Tuning a minibinder against phage tail protein GpE+E

The target is phage tail protein GpE+E from Pseudomonadota, or possibly one domain of it. The site is a mostly helical surface bordered by loops, and the binder is a 90-residue minibinder that meets it with its first and third helices.

Target sequence: MSQTPKTVTIPLEEPILRGEQKIDQLTLRRPQAGELRGVRLAELTNGDVGAVLAVLPRISSPILTPTEAAELDPVDLAAATSEIIGFFMTKPQRQELEARKSSY

Starting binder: SNSERLILQYEFWKLLAAILKAQKKYKKKMKKKEKEGELTKEEAEEKIEEFNKKLDKLFDIVADTDVEDPKAYDIFSKVKNELEKIVKAN

Folding the sequences together gives this model.
């Protein structure tokens, strides 16, 4: 928590089904400028659902279709949203977060 | 301040996710007890509804909190503590 990670892995509380395949986790990477194309950073860092759904398929492994991202359970969308916001924290902000002892 | 806003926005979503995860986990726990014969279907559904009522109140408190409100940090801290108490008791 003291450093901004380049990737984060989120277990999906509601796995995505692709026929017989079951995707039960997503690995998200820190967005580069290309993945932010067409996205307002203020909206993304506020957790705007439209902004999150635009970025999420671009940074996930496995790669999600826009439909799969839009069909995420709210619990998994909220978890992904928090981690995407976390990618934009500076080192001092992450140090302040750790000092507040935010553990969930 | 702007630096605090991002931290509180992160905590907002983290806490909403935690509340929703707790509801999902409790539902799975009660459904397992039903399958194992420890609870009837009706008993499991009643326990799930009661648990969800408590957590929906916490969810609404968080969702209705403006992260720029000076009280936001204290509100999130209280919700986190209450969530932990409810989960531990169940």
């Amino acid at each position: 928590m003291s450093q901004t990670p380049k990737t984060v892995t989120i277990p999906l509380e509601e796995p995505i089904l692709r026929g017989e395949q079951k995707i039960d986790q997503l690995t998200l990477r820190r967005p580069q400028a290309g993945e932010l194309r067409g996205v307002r950073l203020a909206e993304l860092t506020n957790g705007d659902v439209g902004a999150v759904l635009a970025v999420l398929p671009r940074i996930s492994s496995p790669i999600l279709t826009p439909t799969e991202a839009a069909e995420l359970d709210p619990v998994d969308l909220a978890a992904a949203t928090s981690e995407i916001i976390g990618f934009f924290m500076t080192k001092p902000q992450r140090q302040e977060l750790e000092a507040r002892k935010s553990s969930y | 301040s702007n630096s605090e806003r991002l931290i509180l926005q992160y905590e907002f979503w983290k806490l909403l996710a935690a509340i929703l995860k707790a509801q999902k986990k409790y539902k799975k726990k009660m459904k397992k007890k039903e399958k194992e014969g420890e609870l009837t279907k009706e008993e499991a559904e009643e326990k799930i509804e009661e648990f969800n009522k408590k957590l929906d109140k916490l969810f609404d408190i968080v969702a209705d909190t403006d992260v720029e409100d000076p009280k936001a940090y204290d509100i999130f801290s209280k919700v986190k503590n209450e969530l932990e108490k409810i989960v531990k008791a169940n």

Nothing here rests on measurement: every structure and outcome is computed. Each mutant is made from and compared with the template, meaning the best design so far. Changes are always in the binder.

Where is L6Q+K80M predicted to stand relative to the template in binding the target? Behind it. In the first helix, Leu6 rests against the target's Thr45, Ile85, Phe88 and Met89; glutamine trades this largely nonpolar contact for hydrogen bonds to Gln93 and the Phe88 backbone. In the third helix, Met80 still touches target Tyr104 but loses the lysine's hydrogen bond to the Ser103 backbone. Either loss could matter.

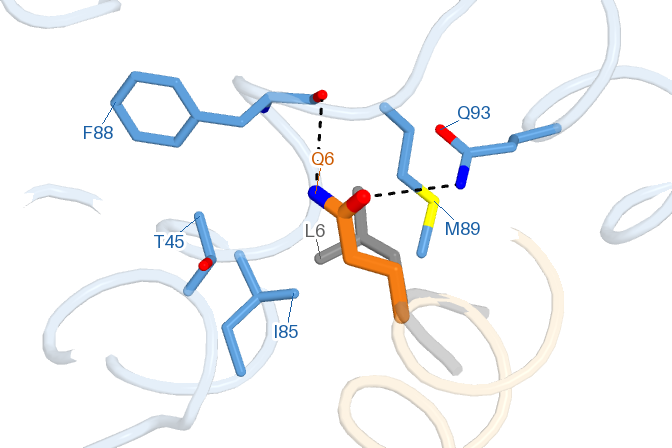
L6Q beside target Thr45, Ile85, Phe88, Met89 and Gln93, with the old side chain gray, the new one orange and the target's residues blue. Here and below, any dashes link polar atoms that lie close in one sampled model; the text follows the consensus of the predictions, so the two can differ.

Does I7T+A17L weaken predicted binding? Yes, greatly. Ile7 lies against target Gln93 and Glu96, whereas the smaller threonine meets only Leu97. Leu17 keeps the alanine's target neighbors, Ala78 and Ala79, and adds Val75. The contacts do not clearly explain so large a drop.

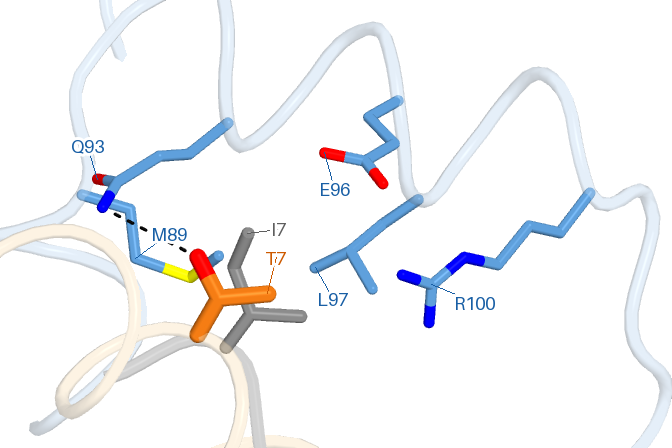
I7T with target Gln93, Glu96 and Leu97.

What would you expect E4R+K25L to do to binding strength? Probably strengthen it. Glu4 pairs with target Arg100 but sits near the like-charged Glu96. Arginine forms a salt bridge with Glu96 instead, and binder Glu11 takes up Arg100. Position 25 only grazes target Glu13 either way, so better charge matching is the likelier cause. This mutant becomes the template.

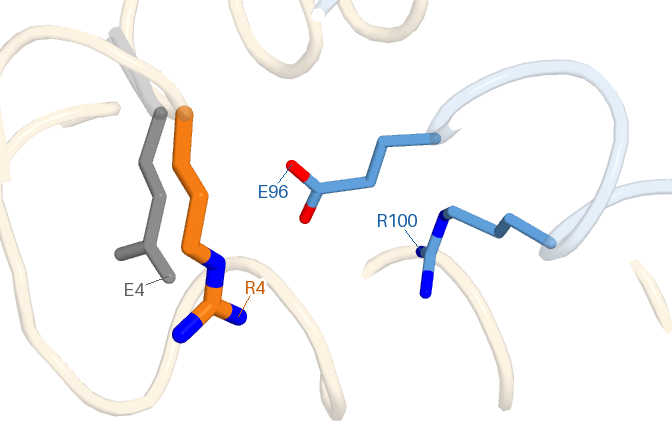
E4R with target Glu96 and Arg100.

Does K24E+L25I tend to improve or spoil modelled binding? It spoils it badly. Lys24 forms salt bridges with target Glu14 and Asp73 and touches Val75. Glutamate puts a negative charge beside those acids, probably turning attraction into repulsion. Ile25 loses only a marginal contact.

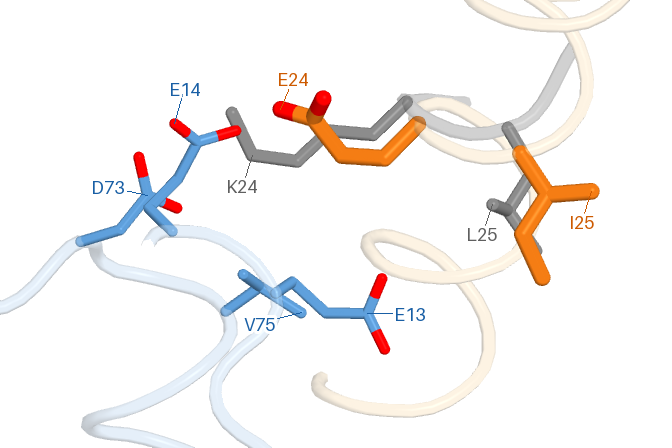
K24E+L25I with target Glu13, Glu14, Asp73 and Val75.

Where do the predictions place L6E+K24Q against the template? Far behind. Glu6 abandons the nonpolar patch for a hydrogen bond to target Gln93. Gln24 still touches target Val75 and hydrogen-bonds to Asp73, but a neutral amide cannot form salt bridges. Both changes plausibly contribute.

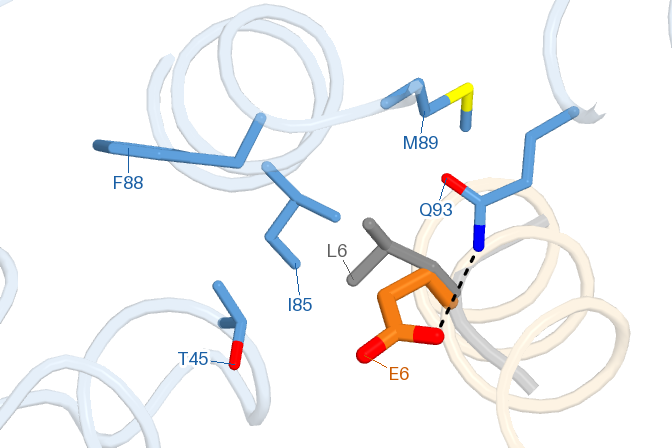
L6E with target Thr45, Ile85, Phe88, Met89 and Gln93.

Is W13F+K21P predicted to weaken binding? Yes, severely. Phe13 keeps the tryptophan's contacts with target Gly47, Ala78, Thr81, Ser82 and Ile85, but has no ring NH to donate to the Asn46 backbone. Pro21 loses the lysine's salt bridge with target Glu13 and may also distort the first helix.

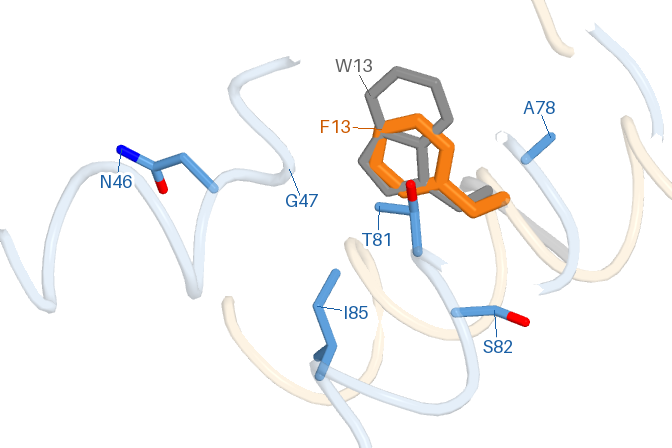
W13F with target Asn46, Gly47, Ala78, Thr81, Ser82 and Ile85.

What should we expect R4Y+L20M to do to binding? Probably nothing. Tyr4 rests against target Glu96 in place of the salt bridge, and Met20 covers target Pro74 and Val75 as leucine does. That bridge thus seems dispensable, and the earlier gain may owe more to removing Glu4. The template stays.

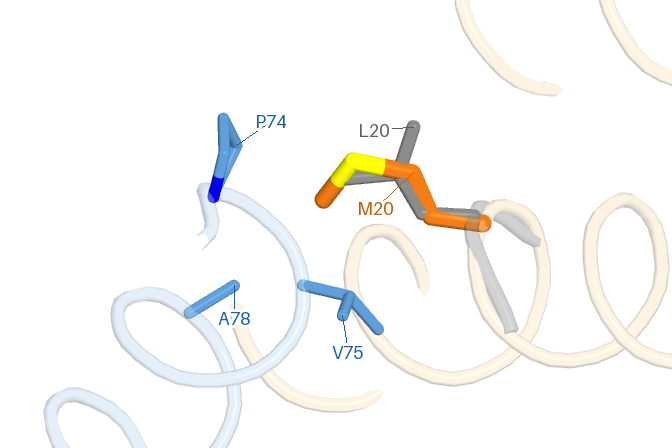
L20M with target Pro74, Val75 and Ala78.

Does I7H+E11H tend to help or harm predicted binding? It tends to harm it. His7 leaves target Gln93, Glu96 and Leu97 for Met89. His11 touches target Leu97 and Tyr104 but gives up the glutamate's salt bridge with Arg100. Histidine, usually neutral, seems a poor partner for this charged stretch.

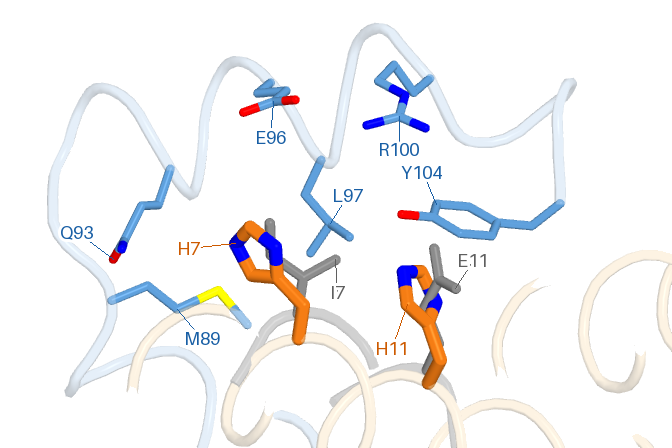
I7H+E11H with target Met89, Gln93, Glu96, Leu97, Arg100 and Tyr104.

Where does L20I+L25M+Y73F stand in modelled binding? Well behind the template. Ile20, branched close to its backbone, keeps target Val75 but loses Pro74, and Met25 has no lasting contact. Binder Phe73 still meets target Arg100, though its backbone hydrogen bond there disappears, as does binder Glu11's salt bridge. No single change can be blamed.

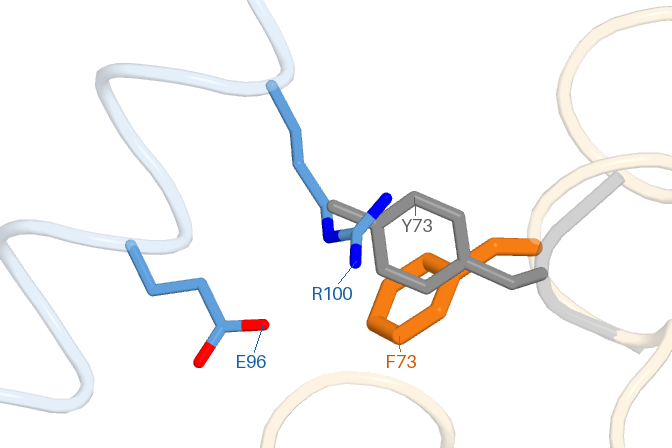
Y73F with target Glu96 and Arg100.

Does I7K+Y73F+S77M weaken predicted binding? No, it strengthens it. Lys7 keeps the isoleucine's contacts with target Gln93, Glu96 and Leu97, while its charged tip pairs with Glu96. Phe73 now spreads across target Leu97, Arg100, Lys101 and Tyr104. Met77 exchanges the serine's hydrogen bond to Arg100 for contact with Lys101 and Tyr104. Since Y73F also appears in the previous mutant, its value may depend on its company. All three changes enter the template.

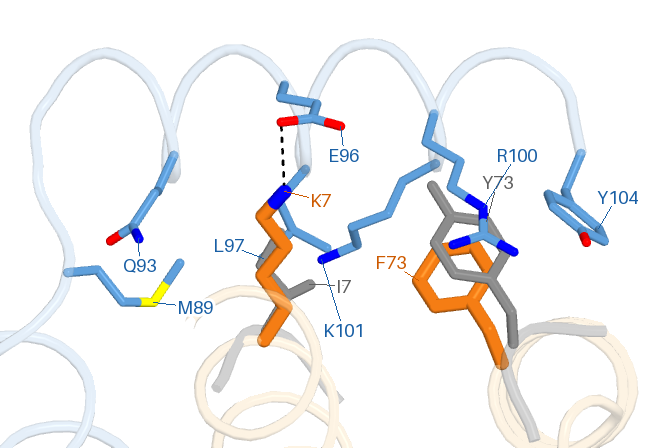
I7K+Y73F with target Gln93, Glu96, Leu97, Arg100, Lys101 and Tyr104.

What effect on binding would you expect from K7L+F73W+D74I? Probably a weakening. Leu7 still touches target Glu96 but cannot pair with its charge. The bulkier Trp73 loses target Tyr104, and Ile74 only brushes that tyrosine, to which binder Asp74 hydrogen-bonds. A looser hold on Tyr104 may add to the cost of the missing salt bridge.

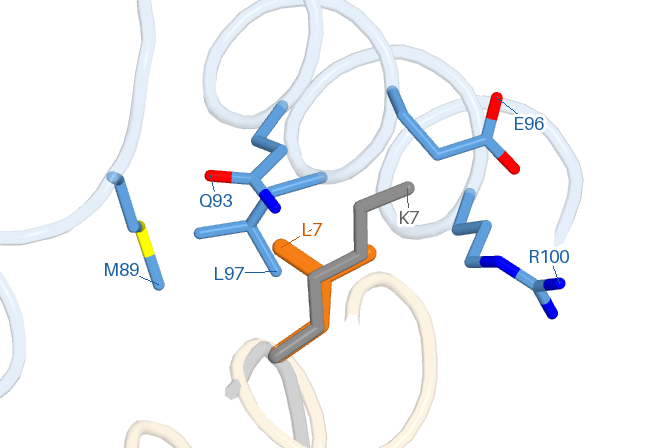
K7L with target Met89, Gln93, Glu96 and Leu97.

Is F73I+D74I+M77V modelled to improve or spoil binding? It tends to spoil it. Ile73 no longer reaches target Leu97 or Arg100, Val77 loses Tyr104, and Ile74 touches Tyr104 without a hydrogen bond. Short, branched side chains seem to cover this surface less well.

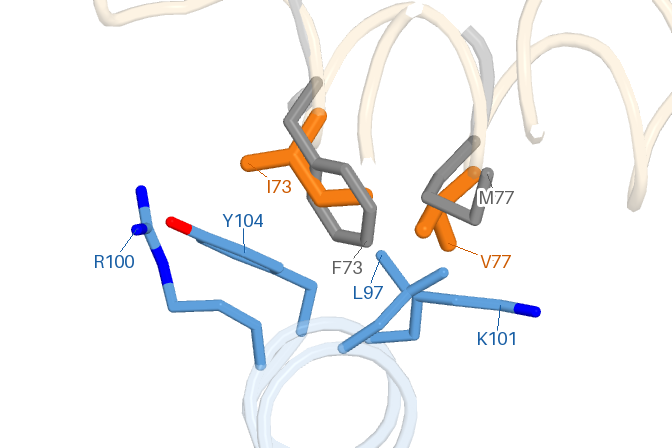
F73I+M77V with target Leu97, Arg100, Lys101 and Tyr104.

Where is E11F+K24A predicted to stand against the template? Far behind. Phe11 keeps target Leu97 but loses the glutamate's salt bridge, which in this template is with Lys101. Ala24 is too short for target Glu14, Asp73 or Val75. Lost charge pairing at both ends of the interface is a likely reason.

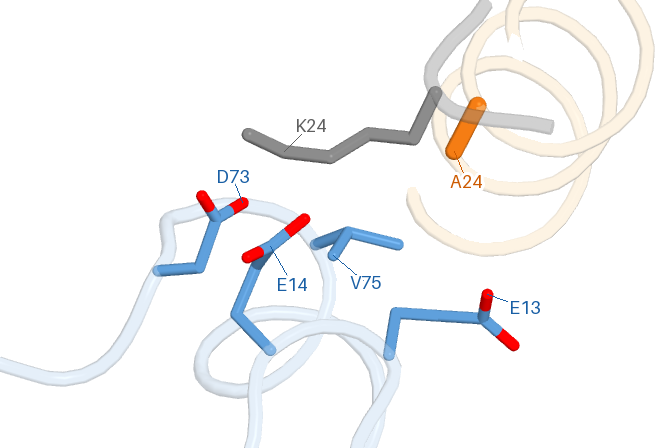
K24A with target Glu13, Glu14, Asp73 and Val75.

Does S3E+Y10E+F73K weaken computed binding? Yes, sharply. Glu3 loses the serine's hydrogen bond to target Gln93, and Lys73 loses all the ring's steady contacts, perhaps repelled by target Arg100 and Lys101. Tyr10 spans target Ser82, Gly86, Met89 and Leu97; glutamate lets go of Gly86 and Leu97 and brings a charge against Ile85 and Met89, a probably costly setting.

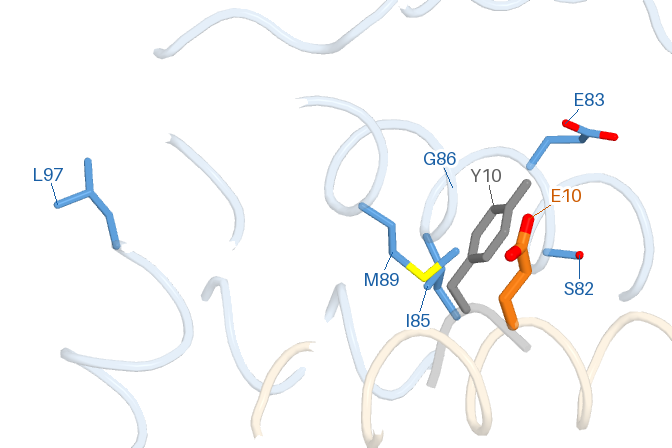
Y10E with target Ser82, Ile85, Gly86, Met89 and Leu97.

What is K24E+F73D expected to do to binding? Probably weaken it a great deal. Glu24 again faces the like charges of target Glu14 and Asp73. The binder's new Asp73 gains a salt bridge with target Arg100 but surrenders the ring's broad contact, and that bridge evidently cannot offset the combined losses.

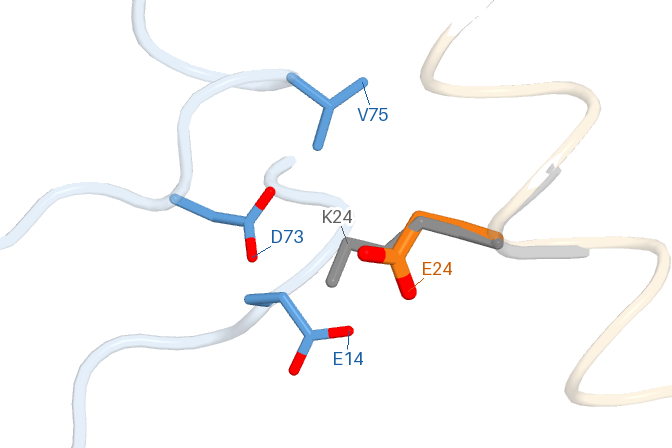
K24E with target Glu14, Asp73 and Val75.

Does L6F+K14E tend to improve or spoil predicted binding? It tends to spoil it. Phe6 touches target Thr45 and Phe88, just as leucine does in this template, and Glu14 turns a like-charge encounter with target Lys101 into a salt bridge. The contacts look favorable and leave the result unexplained.

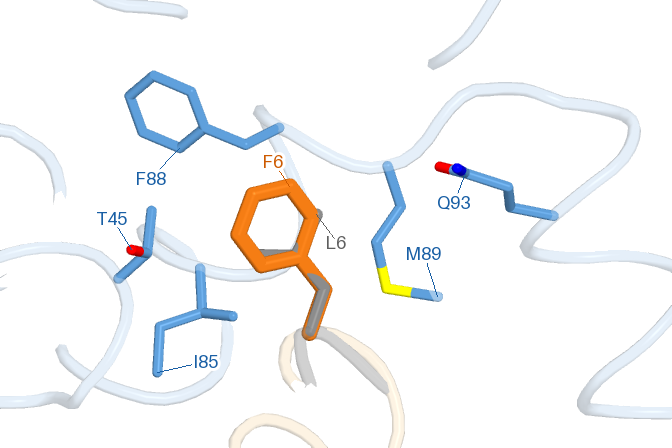
L6F with target Thr45, Ile85, Phe88 and Met89.

Where do the predictions put L6R+K7E+Y10H? Behind the template. Arg6 still meets target Thr45 and Phe88 but brings a charge to a largely nonpolar spot. Glu7 keeps target Gln93 while losing Leu97 and the Glu96 salt bridge, and the smaller His10 loses target Gly86 and Leu97. The cost may be shared.

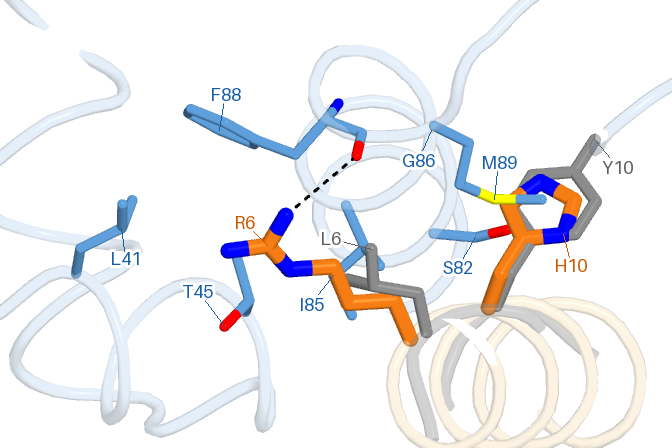
Y10H+L6R with target Thr45, Ser82, Ile85, Gly86, Phe88 and Met89.

The best design overall carries E4R+I7K+K25L+Y73F+S77M. It is predicted to bind better than the start, and its interface is modelled with confidence.

Final binder: SNSRRLKLQYEFWKLLAAILKAQKLYKKKMKKKEKEGELTKEEAEEKIEEFNKKLDKLFDIVADTDVEDPKAFDIFMKVKNELEKIVKAN

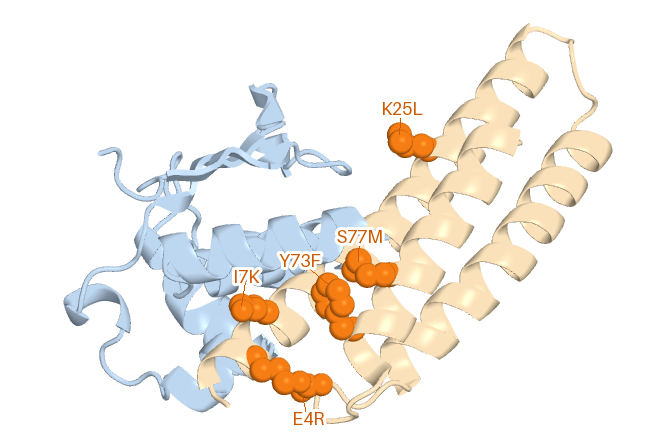
The final complex, with the target pale blue, the binder pale orange and the side chains that differ from the start as orange spheres.

What does this target want from a binder? Because every mutant combines changes, the answers are inferences. Along the first helix, the predictions favor leucine at 6 against target Thr45 and Phe88, tyrosine at 10 reaching from Ser82 to Leu97, and tryptophan at 13 bonded to the Asn46 backbone. They also favor a small residue at 17 and leucine or methionine at 20, over target Pro74 and Val75.

Around that core they favor complementary charges: lysine at 7 for target Glu96, glutamate at 11 for Lys101, lysine at 21 for Glu13, and especially lysine at 24 for Glu14 and Asp73, since every mutant replacing it falls far behind. On the third helix, they favor phenylalanine at 73 together with methionine at 77 over the target's surface from Leu97 to Tyr104, with aspartate at 74 bonded to Tyr104.

The predictions argue against acids at binder positions 4, 7 and 24, polar or charged replacements at 6, 10 and 73, and proline within the first helix. They also suggest that an extra salt bridge is no guarantee of a better design.